# Substitutions in an antibody Fv against an archaeal phage tail assembly protein

The target was a phage tail assembly protein from Archaea, or possibly one domain of it.

Target sequence: MSELDILVGKPMTKNIGGVELTLHPLTLEDFDVAVQAASDDDQVRAKGIIALVKRTLEKSYPNEKNLMKKIGLRYMADLVTFCLEVNGLSGETTPLEKGGDQQMKSDSQG

Starting Fv, with each chain numbered sequentially: VH: EVQLVESGGGLIQPGGSLRLSCAASGLTFISLFHHWVRQAPGKGLEWVSVLFLGVFKLYADSVKGRFTISRNNSKNTLYLQMNSLRAEDTAIYYCARSFSPERQSWGQGTLVTVSS VL: DIQMTQSPSSVSASVGDRVTITCRASQGIDDRLAWYQQKPGKAPQLLIYAASSLLSGVPPRFSGSGSGTDFTLTITSLQPEDFASYYCQQQDGGNGYTFGGGTKVEIK

Computed backbone of the complex, before any changes:
């Protein structure tokens, strides 16, 4: 097996709203969205995070059309949290925003 | 290591305005939710407002139309603009931030007293 | 806003006692309920999320149960450090983050 397989992201599963949701991480092809999601500008960041959720859902459920139109806003926080975790974007260390030593965990609520 | 510090509390007369600040320092985590929660002296906790993703805002019915939540991301500071203050707004105001329920931080609170 | 009705408002108890606190939501919130502990002069601390998930580091004598509208926090063997106020909070997205009225657990 190629040693490059180590760099391929692994899918994660979480129960959201009673549904077992398995999400596959985005790849370097989606770097534009990852940059937007890390923006210091709140509007750019919000758009980037929403785009990250959309692309992660589309990659993970390519045969499900219009998921962004069907899934209730009630689950938006759960999906945002889970998509950030799947894509390795849930931890941070910055000069202005420094995280504690708390362990990151998946949850079924927002 | 992570500290949230509220400021801007004080004594104000009814009808007045006040802006609370909540500055984060130290090693922080990504935060999706920023909250204001208040507690009147000798009373229980009351949720006031939340800011989600820096753009989506919700307010408790008791403050809707009078209070505005906002954030300056470059200063890592959350604000609560309080207008048309009333005696029932007297409370210790806490800020909180979270990525998820199990990953959250709270400040120490700042006292707002609204009286003539 | 979702109303959260918490009872009792206070409990007088001894070390070793079992304490039960209930919380009722005005509408269904699935398991989207948290329990907080607050000691005098301090900010609240999370004990339980998702109705029954115990936060890491919280002693196992604390447990939560319920779903829908009716929820319970139980302390199975009260310890001296457990004398505090307890609050439920609904976390049903889009419906605010409403707290119950609180329960003060006092030493008998």
């Amino acid at each position: 097996m190629s040693e490059l397989d180590i760099l391929v992201g692994k899918p994660m599963t979480k129960n959201i709203g009673g549904v077992e949701l398995t999400l596959h991480p985005l790849t370097l092809e989606d770097f534009d969205v990852a940059v937007q999601a890390a923006s210091d500008d709140d509007q750019v960041r919000a758009k980037g995070i929403i785009a990250l959720v959309k692309r992660t859902l589309e990659k993970s459920y390519p045969n499900e059309k219009n998921l962004m139109k069907k899934i209730g806003l009630r689950y938006m926080a759960d999906l945002v949290t889970f998509c950030l975790e799947v894509n390795g974007l849930s931890g941070e260390t910055t000069p202005l925003e420094k995280g504690g030593d708390q362990q990151m965990k998946s949850d079924s609520q927002g | 290591e992570v500290q949230l510090v509220e400021s801007g509390g004080g004594l104000i007369q009814p009808g007045g305005s006040l802006r609370l600040s909540c500055a984060a320092s130290g090693l922080t985590f990504i935060s999706l939710f920023h909250h204001w929660v208040r507690q009147a002296p000798g009373k229980g906790l009351e949720w006031v407002s939340v800011l989600f993703l820096g753009v989506f805002k919700l307010y408790a019915d008791s403050v809707k139309g009078r209070f505005t939540i906002s954030r300056n991301n470059s200063k890592n500071t959350l604000y609560l603009q309080m207008n048309s203050l009333r005696a029932e707004d007297t409370a210790i105001y806490y800020c909180a931030r979270s990525f998820s329920p199990e990953r959250q931080s709270w400040g120490q609170g700042t006292l707002v007293t609204v009286s003539s | 806003d979702i109303q959260m009705t918490q009872s009792p408002s206070s409990v007088s108890a001894s070390v070793g006692d079992r304490v039960t606190i209930t919380c009722r939501a005005s509408q269904g919130i699935d398991d989207r309920l948290a329990w907080y502990q607050q000691k005098p002069g301090k900010a609240p601390q999370l004990l339980i999320y998702a109705a029954s998930s115990l936060l890491s580091g919280v002693p196992p004598r604390f447990s939560g149960s319920g779903s829908g509208t009716d929820f319970t926090l139980t302390i199975t063997s009260l310890q001296p450090e457990d004398f505090a106020s307890y609050y439920c909070q609904q976390q049903d997205g889009g419906n605010g983050y409403t707290f119950g009225g609180g329960t003060k657990v006092e030493i008998k």

All structures and outcomes were computed rather than measured, each effect coming from a comparison of predicted interfaces.

## Light-chain Gly28 to Lys and Tyr49 to Ser

Against the starting design, the first running best, light-chain Gly28 to Lys with Tyr49 to Ser was predicted to leave binding about unchanged. Position 28 only grazed target Arg74 as either residue, and position 49 made no steady contact. The pose shifted, but the starting design was retained.

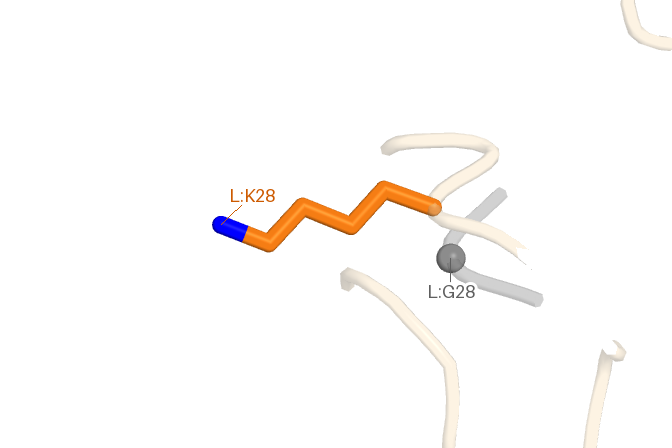
Light-chain Gly28 to Lys, with the old side chain gray and the new one orange; target residues, blue in these close-ups, are too distant to appear here. In every panel, a dashed line is a polar contact in that particular model; the description keeps to bonds found in a majority of the models.

## Heavy-chain Phe52 to Tyr and light-chain Arg32 to Tyr

Bearing heavy-chain Phe52 to Tyr and light-chain Arg32 to Tyr, the binder was predicted to bind less strongly. Phe52 had rested against target Met76, Ala77 and Val80, a nonpolar patch that may not welcome a hydroxyl. Arg32 had formed a salt bridge with target Asp78 and lain against Tyr75, though near the like-charged Arg74. The candidate could not be placed reliably, so its new contacts were unknown.

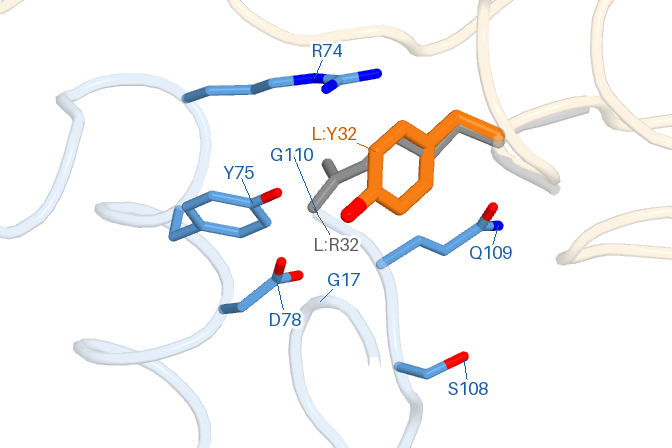
Light-chain Arg32 to Tyr, laid onto the earlier pose, with target Arg74, Tyr75 and Asp78.

## Heavy-chain Leu27 to Ala and Ile30 to Arg

According to the prediction, the candidate with heavy-chain Leu27 to Ala and Ile30 to Arg bound better than the running best. Ile30, in CDR-H1, had merely brushed the target. Arg30 donated hydrogen bonds to the backbone of target Ala37 and Leu89, lay against Leu84, Ser90 and Gly91, and paired its own backbone with that of Ser90. Arginine's reach and polar tip suit exposed carbonyls, which plausibly explains the gain, although neither substitution was tested alone.

Ala27 gave up the leucine's contact with target Thr93 and only skimmed Glu92. As the pose shifted, heavy-chain Leu32 left target Thr81 and heavy-chain Arg103 lost its hydrogen bond to target Ser90. Both substitutions were carried forward.

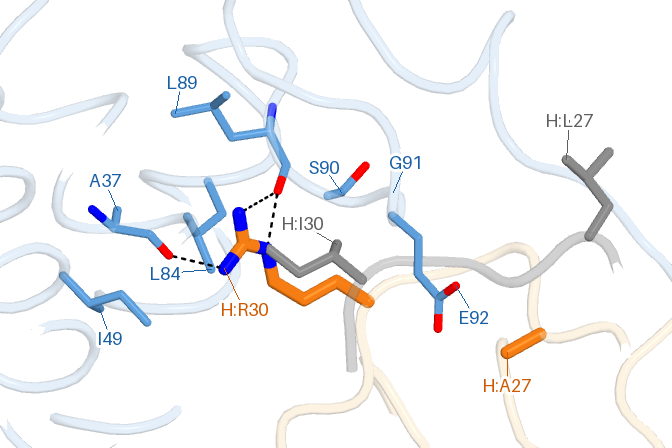
Heavy-chain Ile30 to Arg and Leu27 to Ala, with target Ala37, Leu84 and Leu89 to Glu92.

## Heavy-chain Arg30 to Phe and light-chain Arg32 to Tyr

With heavy-chain Arg30 to Phe and light-chain Arg32 to Tyr, the modelled association was far weaker than in the running best. No dependable pose emerged. Phenylalanine cannot donate Arg30's hydrogen bonds to the target backbone, a likely cost, but the light-chain salt bridge to target Asp78 was removed as well.

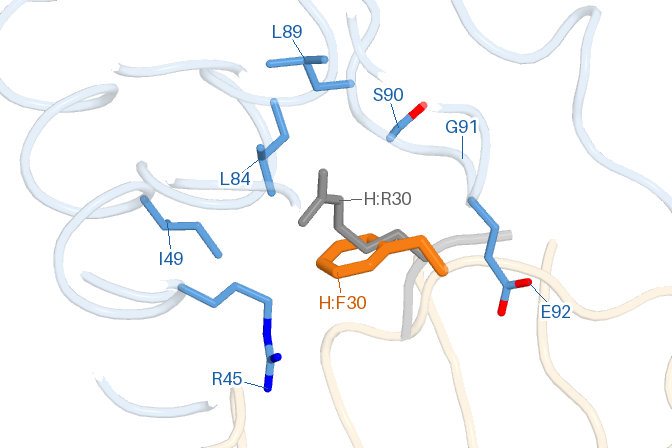
Heavy-chain Arg30 to Phe, laid onto the earlier pose, with target Leu84, Leu89 and Ser90.

## Light-chain Arg32 to Tyr and Gln91 to Glu

With light-chain Arg32 to Tyr and Gln91 to Glu adopted, the target was expected to be held more weakly. Tyr32 lay against target Tyr75 and Asp78, replacing the salt bridge to Asp78 with a hydrogen bond and giving up the bond to the Arg74 backbone. Position 91 made no steady contact before or after.

The pose shifted: heavy-chain Arg30 lost its hold on target Ser90 and heavy-chain Phe56 left target Met76, while the earlier contacts of heavy-chain Leu32 and Arg103 returned. This rearrangement may have mattered more than the local exchange. The pair was discarded.

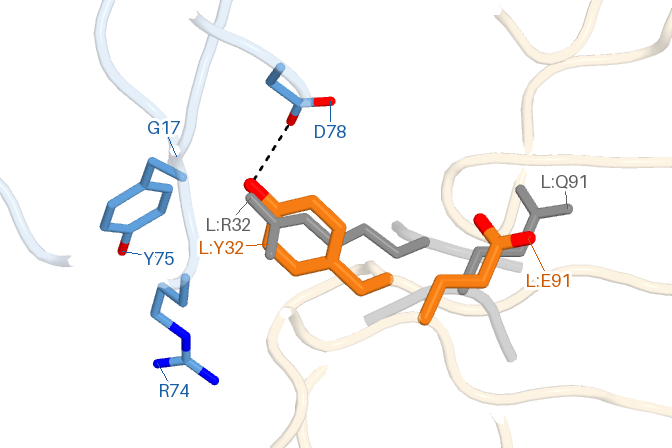
Light-chain Arg32 to Tyr and Gln91 to Glu, with target Arg74, Tyr75 and Asp78.

## Heavy-chain Val55 to Phe and Ser100 to Ile

Heavy-chain Val55 to Phe with Ser100 to Ile strongly disfavored predicted binding. Val55, in CDR-H2, had sat against target Asp42, Gln43 and Ala46, and Ser100 had grazed Thr81. Both replacements were bulkier, so crowding was possible, but no trustworthy pose was available to show it.

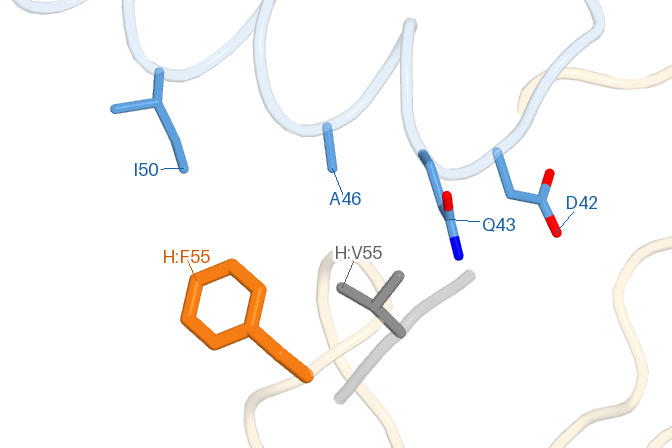
Heavy-chain Val55 to Phe, with target Asp42, Gln43 and Ala46.

## Heavy-chain Phe29 to Trp and Leu32 to Phe

Against the running best, heavy-chain Phe29 to Trp with Leu32 to Phe was predicted to give a far poorer binder. Phe29 had skimmed the target loop from Ser90 to Glu92, and Leu32 had met target Leu84. The larger rings may have fitted badly, although the resulting pose was too uncertain to tell.

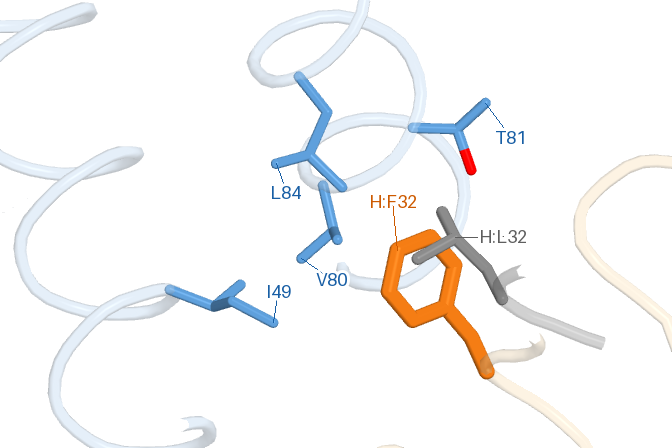
Heavy-chain Leu32 to Phe, with target Val80, Thr81 and Leu84.

## Heavy-chain Leu32 to Val, Phe99 to His and Glu102 to Ser

Bearing heavy-chain Leu32 to Val, Phe99 to His and Glu102 to Ser, the binder was computed to bind far less strongly and lacked a reliable pose. Phe99, in CDR-H3, had covered target Thr81, Leu84, Glu85 and Ser90. A more polar ring and a shorter residue at 32 probably weakened the nonpolar cover of target Leu84, outweighing any relief from removing Glu102's charge near target Glu85.

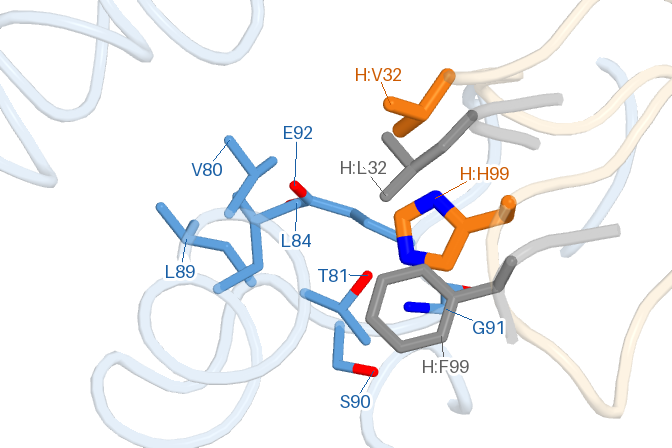
Heavy-chain Phe99 to His and Leu32 to Val, with target Val80, Thr81, Leu84 and Ser90.

## Light-chain Leu55 to Gln and Gly93 to Leu

According to the prediction, the candidate with light-chain Leu55 to Gln and Gly93 to Leu bound better than the running best. Neither original residue had steadily touched the target; Gln55 still did not, and Leu93, in CDR-L3, just reached target Ala77. Heavy-chain Phe52 gained contact with target Val80, while heavy-chain Phe56 lost target Met76. These small changes did not clearly explain the improvement. Both substitutions were carried forward.

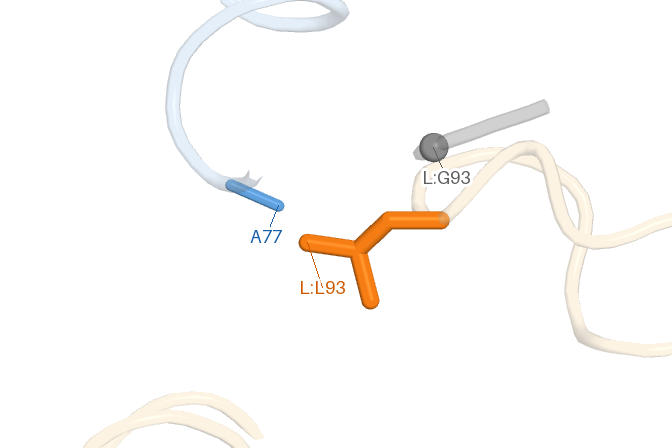
Light-chain Gly93 to Leu, with target Ala77.

## Heavy-chain Arg30 to Trp and Arg103 to Tyr

With heavy-chain Arg30 to Trp and Arg103 to Tyr, the modelled association was far weaker than in the running best, and the placement was uncertain. A rigid indole seemed unlikely to reproduce Arg30's bonds to target Ala37 and Leu89. Arg103 had only brushed target Glu85 and Ser90, though its charge may have helped near that glutamate.

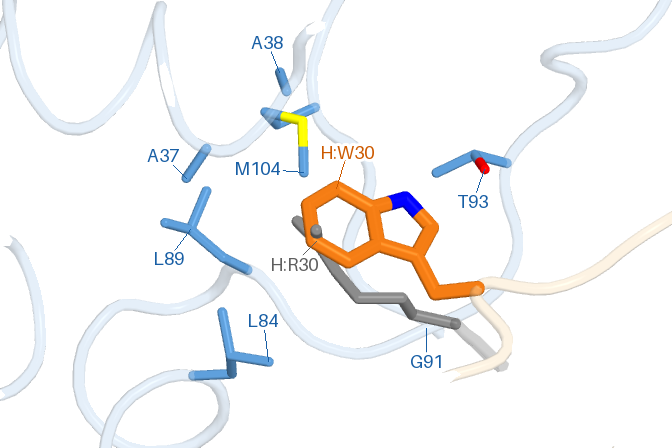
Heavy-chain Arg30 to Trp, with target Ala37, Leu84, Leu89 and Gly91.

## Heavy-chain Leu32 to Ala and light-chain Arg32 to Trp

With heavy-chain Leu32 to Ala and light-chain Arg32 to Trp adopted, the target was expected to be held much more weakly. Alanine was probably too short to reach target Leu84, and tryptophan offered target Asp78 neither a charge nor a hydroxyl. Without a credible pose, the two effects could not be separated.

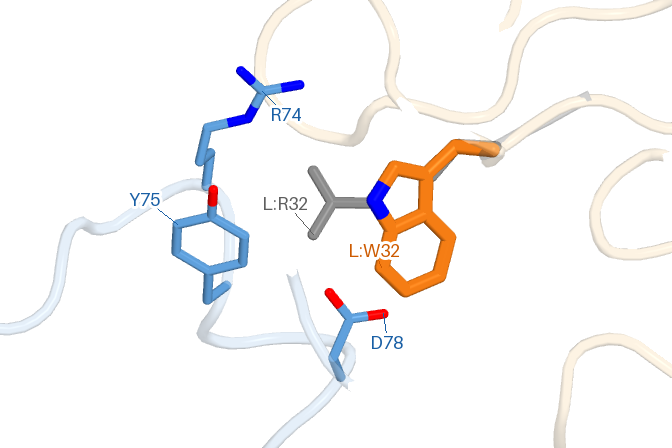
Light-chain Arg32 to Trp, laid onto the earlier pose, with target Arg74, Tyr75 and Asp78.

## Heavy-chain Leu53 to Phe and Gly54 to Leu, and light-chain Asp92 to Asn

Heavy-chain Leu53 to Phe and Gly54 to Leu, together with light-chain Asp92 to Asn, strongly disfavored predicted binding and left the pose unresolved. Leu53 had met target Ile49, and Gly54 had lain lightly beside target Asp42 and Arg45. The added bulk may have crowded that helix, while neutral asparagine could not keep Asp92's salt bridge to target Arg74.

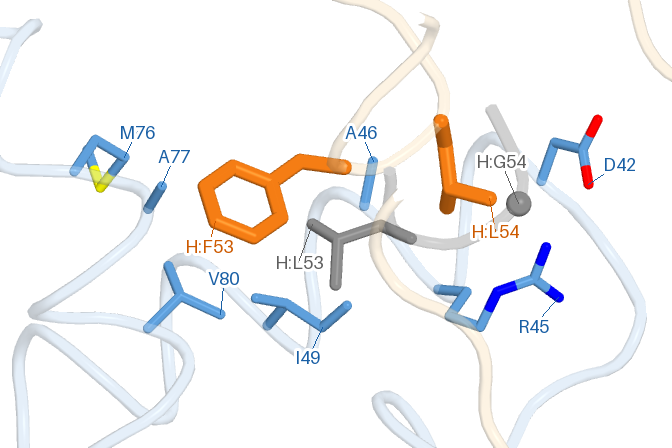
Heavy-chain Leu53 to Phe and Gly54 to Leu, with target Asp42, Arg45, Ala46 and Ile49.

## Heavy-chain Phe29 to Trp, Arg30 to Leu and Leu53 to Glu

Against the running best, heavy-chain Phe29 to Trp, Arg30 to Leu and Leu53 to Glu were predicted to give a far poorer binder. No convincing pose was found. Leu30 lacked arginine's hydrogen-bond donors, Glu53 put a charge where leucine had met the nonpolar target Ile49, and Trp29 enlarged a marginal residue. Any of these could have contributed.

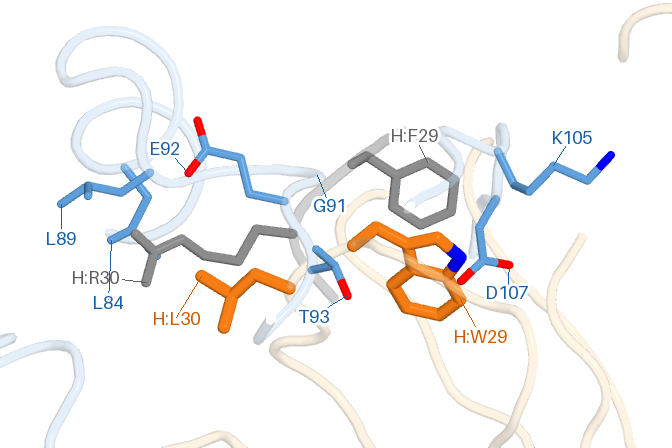
Heavy-chain Arg30 to Leu and Phe29 to Trp, with target Leu84, Leu89, Gly91 and Glu92.

## Heavy-chain Ser98 to Ala, and light-chain Arg32 to Tyr and Gly94 to Leu

Bearing heavy-chain Ser98 to Ala with light-chain Arg32 to Tyr and Gly94 to Leu, the binder was predicted to bind more strongly. Tyr32 exchanged the salt bridge to target Asp78 for a hydrogen bond, removed a positive charge beside target Arg74, and lay against Arg74, Tyr75 and Asp78. Leu94 reached target Leu73, where glycine had made no steady contact, and light-chain Asp30 gained a hydrogen bond to target Tyr75. Heavy-chain position 98 remained out of contact.

Tyr32 had appeared in three poorer candidates, so its value seemed to depend on the accompanying residues, perhaps including the new leucine contact. All three substitutions were carried forward.

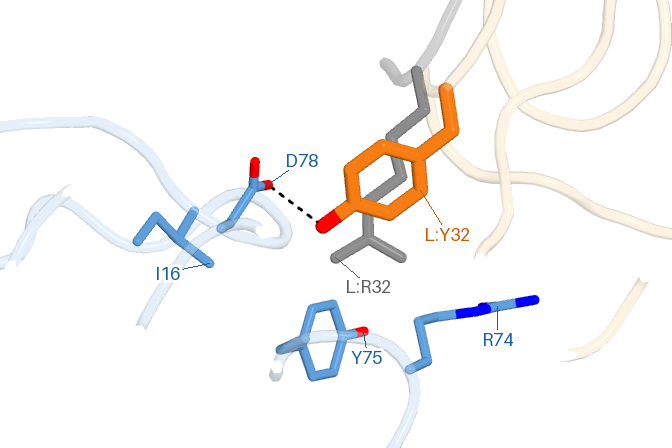
Light-chain Arg32 to Tyr, with target Ile16, Arg74, Tyr75 and Asp78.

## Heavy-chain Thr28 to Lys and Phe29 to Thr, and light-chain Gly28 to Gln

According to the prediction, the candidate with heavy-chain Thr28 to Lys, Phe29 to Thr and light-chain Gly28 to Gln bound about as well as the running best. In a shifted pose, Lys28 turned a glancing contact into a backbone hydrogen bond with target Glu92, and Thr29 skimmed the same loop as phenylalanine had. Light-chain position 28 kept its backbone bond to target Arg74. These side chains apparently mattered little, and the running best stood.

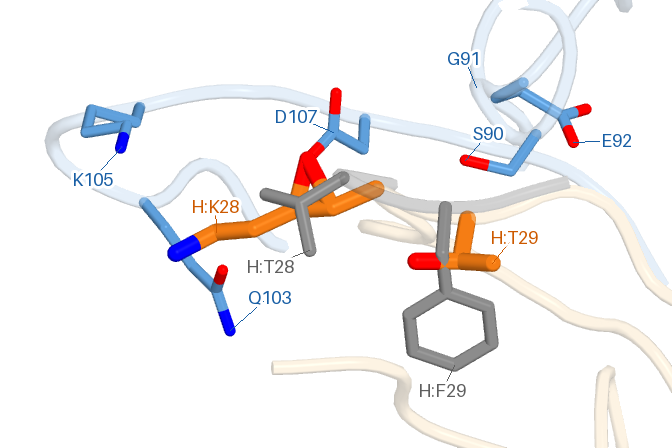
Heavy-chain Thr28 to Lys and Phe29 to Thr, with target Ser90, Gly91 and Glu92.

## Heavy-chain Gly26 to Leu and Arg30 to Asn

With heavy-chain Gly26 to Leu and Arg30 to Asn, the modelled association was weaker than in the running best. Position 26 made no steady contact in either form. Asn30 kept the hydrogen bond to target Leu89 and touched Ser90, but lost the bond to Ala37, the contact with Leu84 and the backbone pairing with Ser90. A short polar residue thus seemed to do only part of arginine's work.

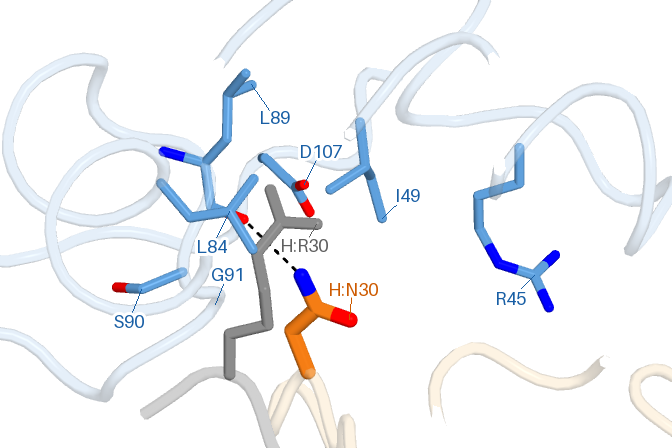
Heavy-chain Arg30 to Asn, with target Leu84, Leu89, Ser90 and Gly91.

## Heavy-chain Leu32 to Lys and Leu53 to Ile

With heavy-chain Leu32 to Lys and Leu53 to Ile adopted, the target was expected to be held much more weakly, with no reliable pose. Lysine brought a charge to where leucine had met target Val80 and Leu84, and isoleucine's different branching may have altered the fit against target Ile49.

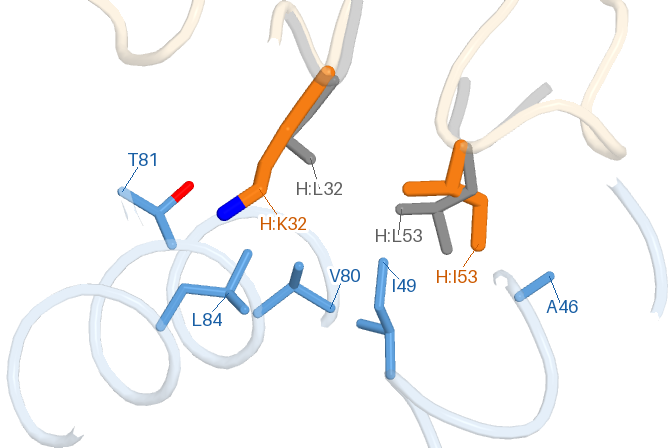
Heavy-chain Leu32 to Lys and Leu53 to Ile, laid onto the earlier pose, with target Ile49, Val80 and Leu84.

## Heavy-chain Ser31 to Thr and Gly54 to Leu

Heavy-chain Ser31 to Thr with Gly54 to Leu strongly disfavored predicted binding, and the complex could not be modelled with confidence. Ser31 had made no steady contact. Both candidates containing Leu54 fared badly, suggesting that the loop needed glycine's flexibility or small size beside target Asp42 and Arg45.

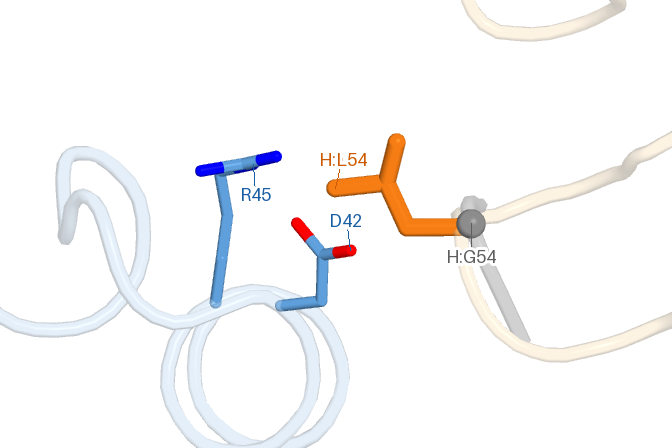
Heavy-chain Gly54 to Leu, with target Asp42 and Arg45.

## The final design and the target's preferences

The best design combined heavy-chain Leu27 to Ala, Ile30 to Arg and Ser98 to Ala with light-chain Arg32 to Tyr, Leu55 to Gln, Gly93 to Leu and Gly94 to Leu. It was predicted to bind far better than the start, with moderate confidence in its interface.

Final sequence: VH: EVQLVESGGGLIQPGGSLRLSCAASGATFRSLFHHWVRQAPGKGLEWVSVLFLGVFKLYADSVKGRFTISRNNSKNTLYLQMNSLRAEDTAIYYCARAFSPERQSWGQGTLVTVSS VL: DIQMTQSPSSVSASVGDRVTITCRASQGIDDYLAWYQQKPGKAPQLLIYAASSLQSGVPPRFSGSGSGTDFTLTITSLQPEDFASYYCQQQDLLNGYTFGGGTKVEIK

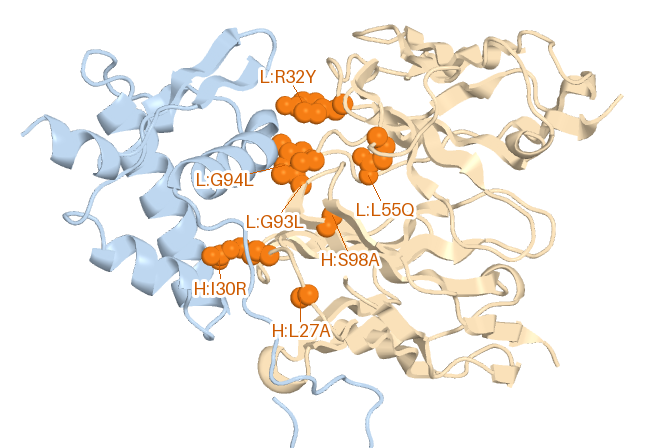
The final complex, with the target pale blue, the binder pale orange and the side chains that differ from the start as orange spheres.

On the heavy chain, the predictions favored a long hydrogen-bond donor, Arg30, reaching the backbone of target Ala37 and Leu89. Nonpolar residues covered the target's helices: Leu32 at Val80 and Leu84, Phe99 at Thr81 and Leu84, Phe33 and Phe52 at Ala77, Leu53 at Ile49, and Val55 at Ala46. Heavy-chain Arg97 and Arg103 formed salt bridges with target Glu92 and Glu85, respectively.

On the light chain, the favored design set the acidic Asp30 and Asp92 against target Arg74, and Leu94 against target Leu73. It also placed Tyr32 against target Tyr75 and Asp78, a choice that was favored in only one combination.

Although substitutions were always tested in groups, the predictions argued against aromatic, aliphatic or short residues in place of heavy-chain Arg30, against resizing or charging heavy-chain Leu32, against replacing heavy-chain Leu53, and against added bulk at heavy-chain Gly54 and Val55.